User: The target is Endonuclease V from Bacillota: MKGITAACFDVYYHEDYAKSCCVVFKKEEGEGVLSDYSVIVREVEEYIPGQFYKRELPCILNVFNKVKEDVDLLITDSFVWLNNGKKGLGAHLYKALNYKIPVIGVAKTHFKDAENYEEVYRGESHSPLYVSSVGIDLKTASEFIKNLDGENRIPWVLKLVDKLSRQ

The starting nanobody, numbered sequentially, is: QVQLQESGGGLVQPGGSLRLSCAASGLTFNTNPMSWYRQAPGKERELVATTDYRQIFIQYADSVKGRFTISRDNAKNTVSLQMNSLKPEDTAVYYCNLKDDESPELVDYWGQGTQVTVSS

In silico complex, binder last:
Amino acid sequence: MKGITAACFDVYYHEDYAKSCCVVFKKEEGEGVLSDYSVIVREVEEYIPGQFYKRELPCILNVFNKVKEDVDLLITDSFVWLNNGKKGLGAHLYKALNYKIPVIGVAKTHFKDAENYEEVYRGESHSPLYVSSVGIDLKTASEFIKNLDGENRIPWVLKLVDKLSRQ
Amino acid sequence: QVQLQESGGGLVQPGGSLRLSCAASGLTFNTNPMSWYRQAPGKERELVATTDYRQIFIQYADSVKGRFTISRDNAKNTVSLQMNSLKPEDTAVYYCNLKDDESPELVDYWGQGTQVTVSS
Repeated sequence: MKGITAACFDVYYHEDYAKSCCVVFKKEEGEGVLSDYSVIVREVEEYIPGQFYKRELPCILNVFNKVKEDVDLLITDSFVWLNNGKKGLGAHLYKALNYKIPVIGVAKTHFKDAENYEEVYRGESHSPLYVSSVGIDLKTASEFIKNLDGENRIPWVLKLVDKLSRQ
Repeated sequence: QVQLQESGGGLVQPGGSLRLSCAASGLTFNTNPMSWYRQAPGKERELVATTDYRQIFIQYADSVKGRFTISRDNAKNTVSLQMNSLKPEDTAVYYCNLKDDESPELVDYWGQGTQVTVSS
């Protein structure tokens, strides 16, 4: 029996390019990294306030195009839902992949224009992670994030993909 | 109301080529992924190719890789399938598909289909 295979993403922006990274890992009796992927994206769109996804979504799609594993779940450093039913990055990703793969958004800081998320506390931290989802029940998504490996607020695998994007 | 209309099917000999086209109407701004499916008699409908709005994430069925190319023209709201090196096994009705989430629920839209027949 196969466990859950998940992919998490992070993008780091430089002056002339973005480095987009993806870590694929399996969640069973413990966590194991299966692969990591990175790509340099040179035609990065300008940041537009209120339309963050337009800059980051192409970067995520570019690196996901490299992934060879069958992925059951995607994790982004973002909110899935914004105010008034607007899509955040995670919902746009879900749509772009033809609604095939559930997306969990894990934001590290509060955003006043976000909605339909849960606060998840990990380790001894008094600051939560802000978990949102599409294509998977929000309570199930929150439990998945809560049970990821690592003793600190931020799961180990999410720290790994962040580190890779900065290198 | 969203409508999809396929064209470009027909009879072709093995090794030949066809180009299918699908026009989408009833959407002011179509950012949905678009796909081609096919169905041979007595078989289930299967995915042939799909592309996202920006044509960054493109997938093909293993049976058509290297022979078929999906593309889209967002200004005209069309998706196309260039089919090269056609084989008798490619004989099927080809359907254009998009999914729309304008609310309240995700809705599948299908064209009427266009017949492709590969025969000597």

Model: All structures and binding effects here are presumably reasonable estimates from a prediction model, and none is a measurement.

User: What does p.Asp101Glu do to the nanobody?

Model: Predicted affinity is lower. In CDR3, Asp101 forms salt bridges with target Lys87 and Lys95, and both hydrogen-bonds to and rests against target Tyr99. With glutamate the nanobody docks differently, and the residue instead meets target Val134 and the backbone of Gly135. The charge is the same, so the extra methylene may fit the original site poorly. The starting design remains the parent sequence, the best so far and the basis for the next mutant.

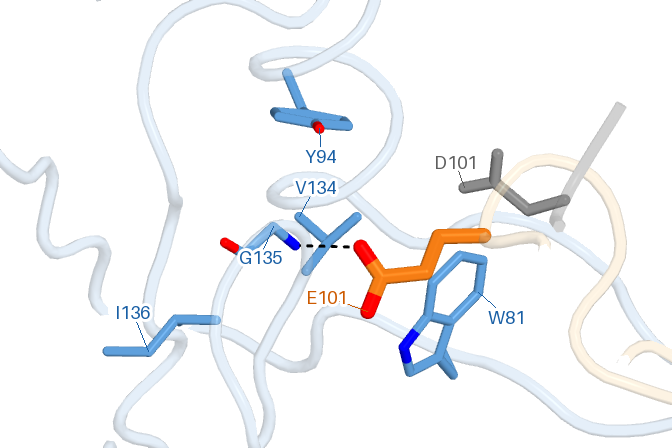
The p.Asp101Glu site near target Val134 and Gly135, with the old binder laid onto the new pose (old side chain gray, new orange, target residues blue). Dashes in these pictures mark polar contacts in a single prediction; only those that persist from model to model count as bonds in the text.

User: What about p.Asp52Thr with p.Ile56Leu?

Model: This mutant ranks far worse and is dropped. In the parent's CDR2, Asp52 touches target Ala96, while Ile56 lies against Pro58, Leu61 and Asn62 on a target helix. The mutant cannot be placed reliably, so its contacts are unknown. Removing a charge or moving a side-chain branch could each disturb the fit.

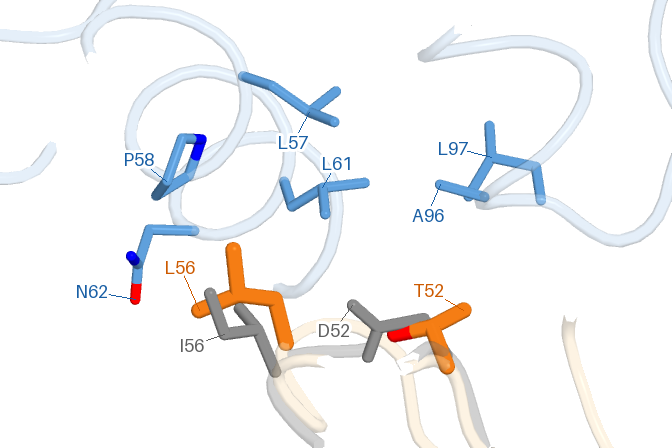
The p.Asp52Thr and p.Ile56Leu substitutions overlaid on the parent's pose, near target Pro58, Leu61 and Ala96.

User: How does p.Pro33Lys with p.Ile58Leu fare?

Model: The pair is predicted to diminish binding sharply, leaving no dependable docking. Pro33 in CDR1 normally nestles against target Lys95 and Asn98, whereas Ile58 in CDR2 only grazes target Asn65. Replacing a rigid ring with a long, positive chain beside a target lysine is a plausible problem, though neither substitution is tested alone.

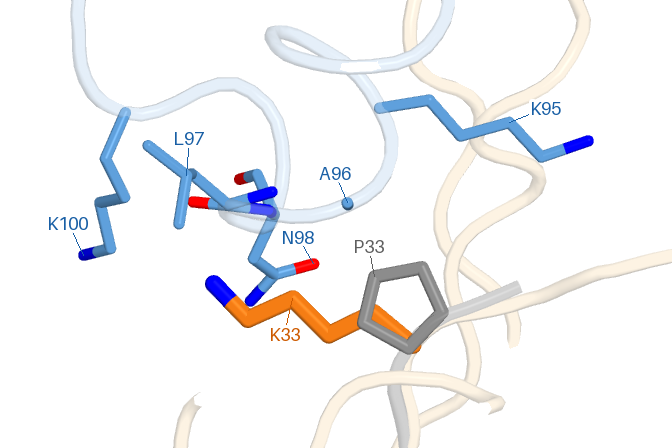
The p.Pro33Lys substitution overlaid on the parent's pose, near target Lys95 and Asn98.

User: And p.Lys99Gly together with p.Leu106Phe?

Model: They are computed to be strongly unfavorable. Both original CDR3 side chains lean on target Tyr99. Glycine removes one of those surfaces and can loosen the loop, while phenylalanine makes the other bulkier. With no trustworthy model of the complex, these explanations stay tentative, and the parent sequence is kept.

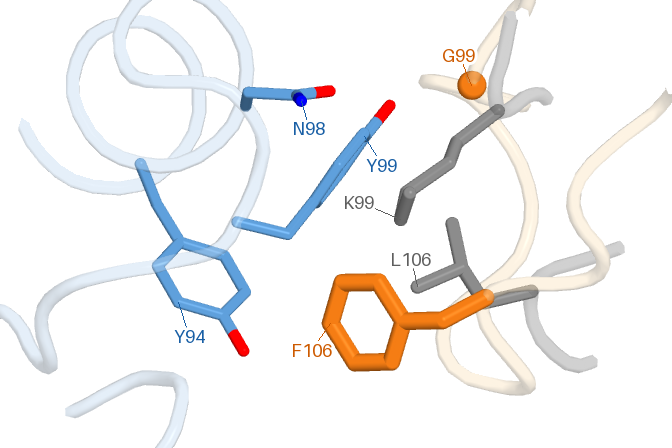
The p.Lys99Gly and p.Leu106Phe substitutions overlaid on the parent's pose, near target Asn98 and Tyr99.

User: What happens with p.Thr31Glu?

Model: The modelled interaction gets much stronger, and this mutant becomes the parent sequence. Thr31 in CDR1 hydrogen-bonds to target Lys95, while glutamate merely brushes target Tyr53, Lys54 and Lys95. Nearby, the backbone of binder Asn30 gains a hydrogen bond to that Lys95, and binder Lys99 gains contact with target Asn98. Glutamate's own contacts hardly explain so large a gain, but a negative charge near target lysines and better seating of the loops may contribute.

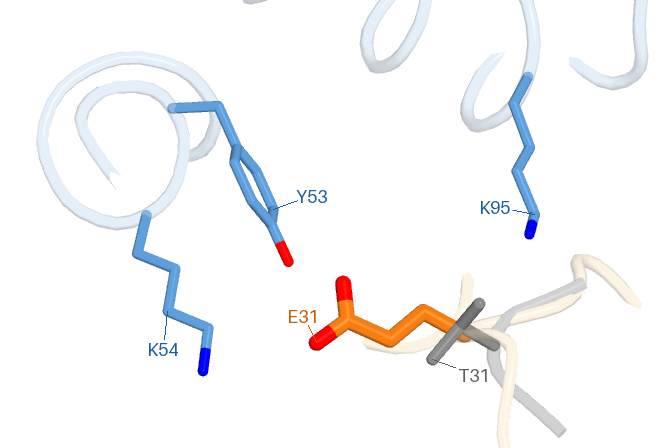
The p.Thr31Glu substitution beside target Tyr53, Lys54 and Lys95.

User: What does p.Asn32Gly do?

Model: Predicted affinity is far lower, and no convincing bound arrangement emerges. Asn32 in CDR1 makes only glancing contact with target Lys95, too little to account for the loss. It may instead help shape the loop, a job that flexible glycine would do poorly. Asparagine stays.

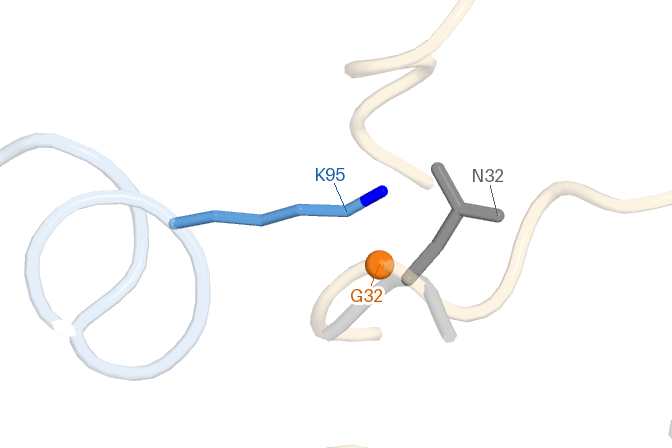
The p.Asn32Gly substitution overlaid on the parent's pose, near target Lys95.

User: How about p.Asn32Phe with p.Leu106Glu?

Model: This one ranks far below the parent sequence, and its position on the target is uncertain. It puts a large ring in place of the small polar binder residue that skims target Lys95, and a charge in place of the leucine against target Tyr99. A distorted CDR1 or lost hydrophobic contact in CDR3 could each be responsible.

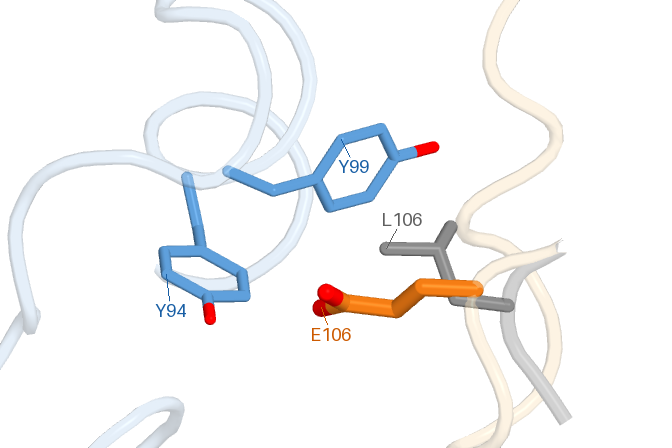
The p.Leu106Glu substitution overlaid on the parent's pose, near target Tyr94 and Tyr99.

User: What is the effect of p.Ile56Asn?

Model: It is predicted to weaken binding greatly. Like isoleucine, asparagine touches target Pro58 and Leu61, but it loses Asn62. Its backbone gains a hydrogen bond to target Asn65, and binder Phe57 picks up target Leu61, yet these do not compensate. The likely cost is a polar amide on a hydrophobic patch of the helix, so Ile56 is retained.

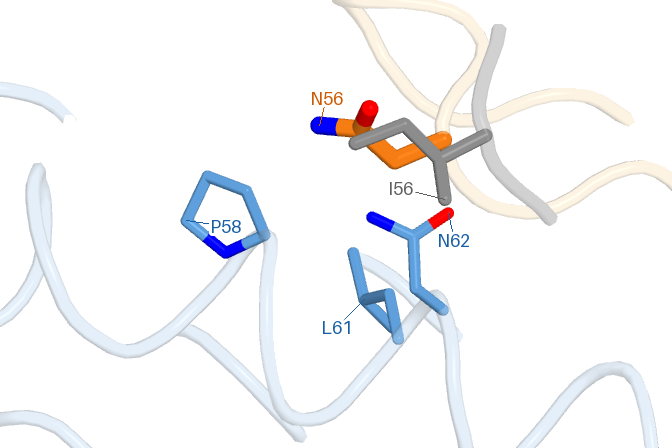
The p.Ile56Asn substitution beside target Pro58, Leu61 and Asn62.

User: And p.Ile56Val with p.Leu106Lys?

Model: The modelled interaction gets much weaker, so neither is kept. The shorter valine holds on to target Leu61 and Asn62 but misses Pro58, and lysine gives up leucine's contact with target Tyr99 without finding a stable partner. Binder Glu102 gains salt bridges with target Lys87 and Lys95, while binder Asp101 loses its bridge to Lys95. The new ion pairs apparently cannot offset the losses, which may come from either substitution.

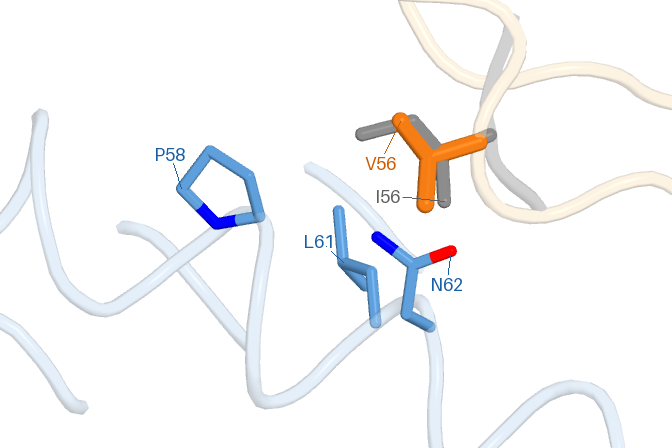
The p.Ile56Val substitution beside target Pro58, Leu61 and Asn62.

User: What comes of p.Asn30Asp with p.Asp101Leu?

Model: The combination is computed to be highly unfavorable, with no reliable placement on the target. In the parent sequence, Asn30 in CDR1 hydrogen-bonds to target Lys95 through backbone and side chain, and Asp101 engages target Lys87, Lys95 and Tyr99. Leucine's side chain can form neither salt bridges nor hydrogen bonds, making it the likelier cause, though this mutant alone cannot establish that.

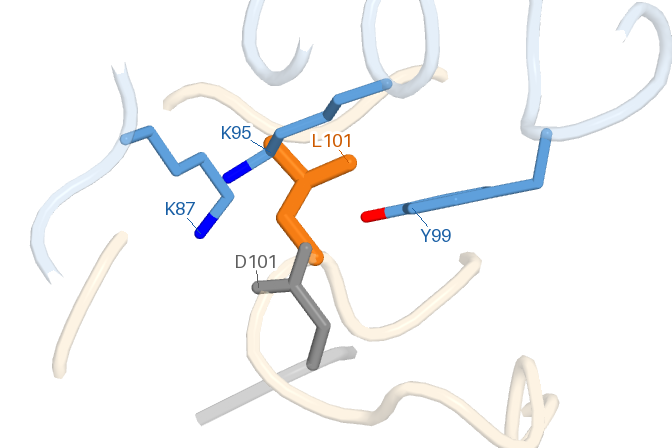
The p.Asp101Leu substitution overlaid on the parent's pose, near target Lys87, Lys95 and Tyr99.

User: How does p.Ile58Ser with p.Lys99Tyr compare?

Model: It ranks much worse, and the parent sequence stands. Binder Ile58 has only marginal contact with target Asn65, but binder Lys99 lies along target Asn98 and Tyr99. A stiff aromatic ring may not fit where that flexible chain does. The docking is too uncertain to check this or to rule out an effect of the serine.

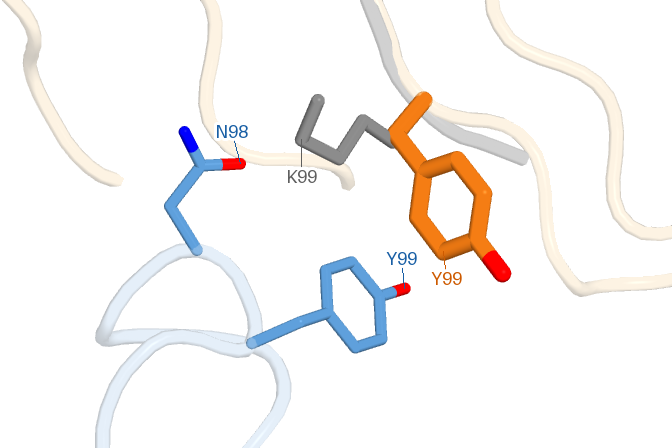
The p.Lys99Tyr substitution overlaid on the parent's pose, near target Asn98 and Tyr99.

User: What about p.Phe57Trp with p.Leu106Ile?

Model: Together they are predicted to boost binding, and both enter the parent sequence. In CDR2, tryptophan keeps phenylalanine's contacts with target Phe64 and Leu97 but loses Asn65. Isoleucine sits against target Tyr99 as leucine does, and binder Asp101 loses its salt bridge to target Lys95. The contacts do not explain the gain. A broader ring may cover the hydrophobic surface better, but neither substitution can be credited separately.

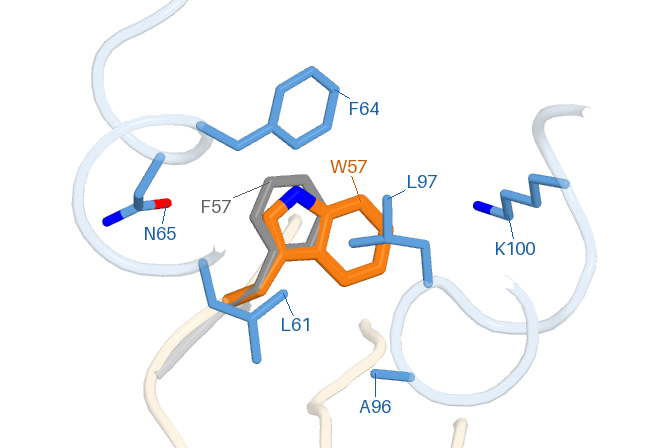
The p.Phe57Trp substitution near target Phe64, Asn65 and Leu97.

User: What do p.Asn30Asp and p.Pro104Asp do together?

Model: Predicted affinity is essentially unchanged, and the parent sequence stays. Asp30 keeps the backbone hydrogen bond to target Lys95 and adds a salt bridge to it, while CDR3 position 104 has no lasting target contact before or after. Binder Asp100 also pairs with that lysine, and the backbone of binder Asp101 hydrogen-bonds to target Tyr99. Extra ion pairs may be repaying only the cost of displacing water. Since Asp30 is tolerated here, p.Asp101Leu looks more suspect in the earlier pair.

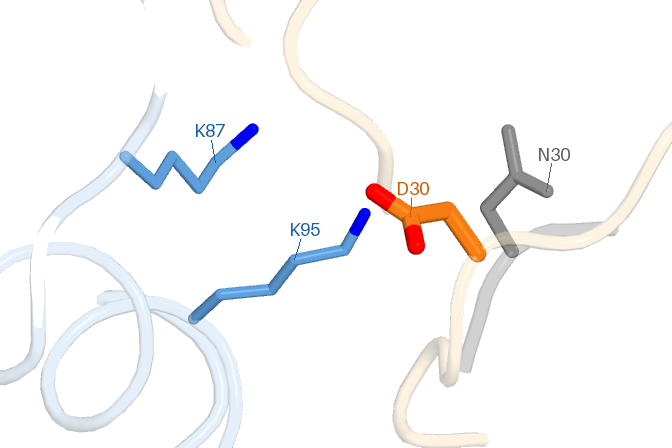
The p.Asn30Asp substitution near target Lys87 and Lys95.

User: And p.Gln55Gly with p.Ile58Thr?

Model: The modelled interaction gets stronger, making this the parent sequence. Position 55 has no persistent target contact with either residue. Where Ile58 only skims target Asn65, Thr58 hydrogen-bonds to it through the backbone. Binder Asp52 also gains contact with target Leu61, and binder Tyr53 with target Leu57 and Leu61. CDR2 seems to settle more closely against the helix, perhaps through glycine's freedom to turn, although the two effects are not separated.

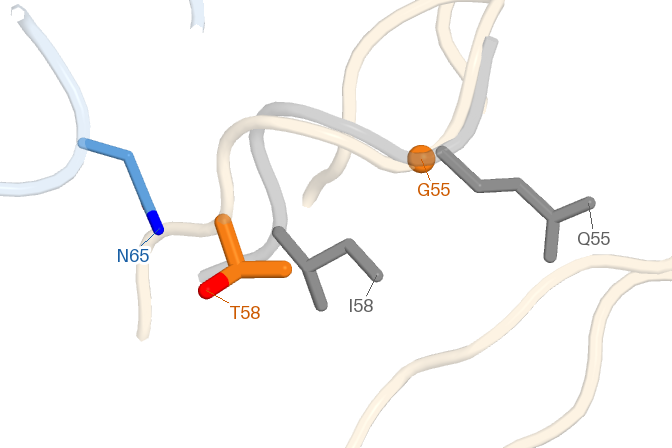
The p.Gln55Gly and p.Ile58Thr substitutions near target Asn65.

User: What happens with p.Asp101Gln and p.Ile106Val?

Model: Predicted affinity is much lower, and both are discarded. In this parent's model, Asp101 again bridges target Lys87 and Lys95. Neutral glutamine loses those bridges, though it still touches target Tyr99 and hydrogen-bonds to it through the backbone. Valine keeps isoleucine's contact with that tyrosine. The lost charge is the more evident explanation, but valine's smaller size may also matter.

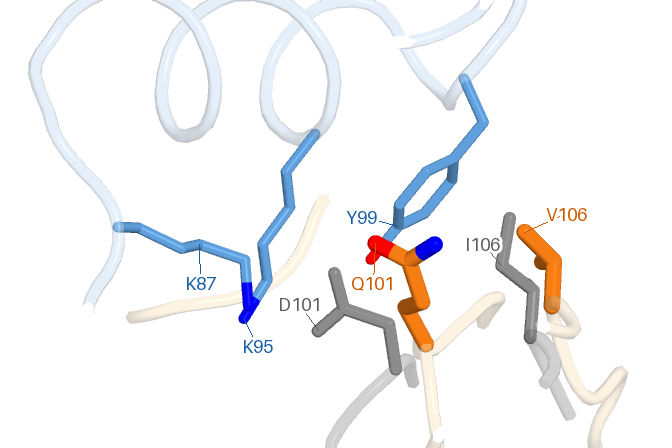
The p.Asp101Gln and p.Ile106Val substitutions beside target Lys87, Lys95 and Tyr99.

User: Which design ranks best overall?

Model: The one carrying p.Thr31Glu, p.Gln55Gly, p.Phe57Trp, p.Ile58Thr and p.Leu106Ile ranks far better than the start and has a confidently predicted interface. Its sequence is: QVQLQESGGGLVQPGGSLRLSCAASGLTFNENPMSWYRQAPGKERELVATTDYRGIWTQYADSVKGRFTISRDNAKNTVSLQMNSLKPEDTAVYYCNLKDDESPEIVDYWGQGTQVTVSS

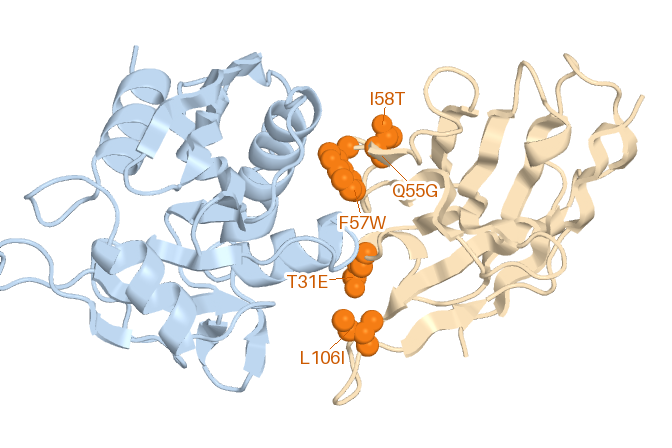
The final complex, with the target pale blue, the binder pale orange and side chains that differ from the start as orange spheres.

User: What does this target want from a binder?

Model: The predictions favor hydrophobic CDR2 side chains against the target's helices: Ile56 on Pro58 and Leu61, an aromatic residue such as Trp57 on Phe64 and Leu97, and binder Tyr53 on Leu57, Leu61 and Ala96. Around these, binder Arg54 pairs with target Glu45, and the backbone at binder positions 56 and 58 hydrogen-bonds to target Asn65, with Gly55 and Thr58 favored as a pair.

In CDR3, they favor a short acidic side chain at 101, between target Lys87, Lys95 and Tyr99, with binder Lys99 and a branched hydrophobic residue such as Ile106 against that tyrosine. In CDR1, they favor Glu31 near the target's lysines and keeping Asn32 and Pro33, while binder Ser35 hydrogen-bonds to target Asn98.

The models argue against asparagine at binder position 56, glycine at 32 and a longer acid at 101. With less certainty, because the substitutions come in pairs, they also disfavor a neutral residue at 101, a charge at 106 and replacing Pro33 or Lys99. Adding salt bridges does not by itself ensure higher predicted affinity.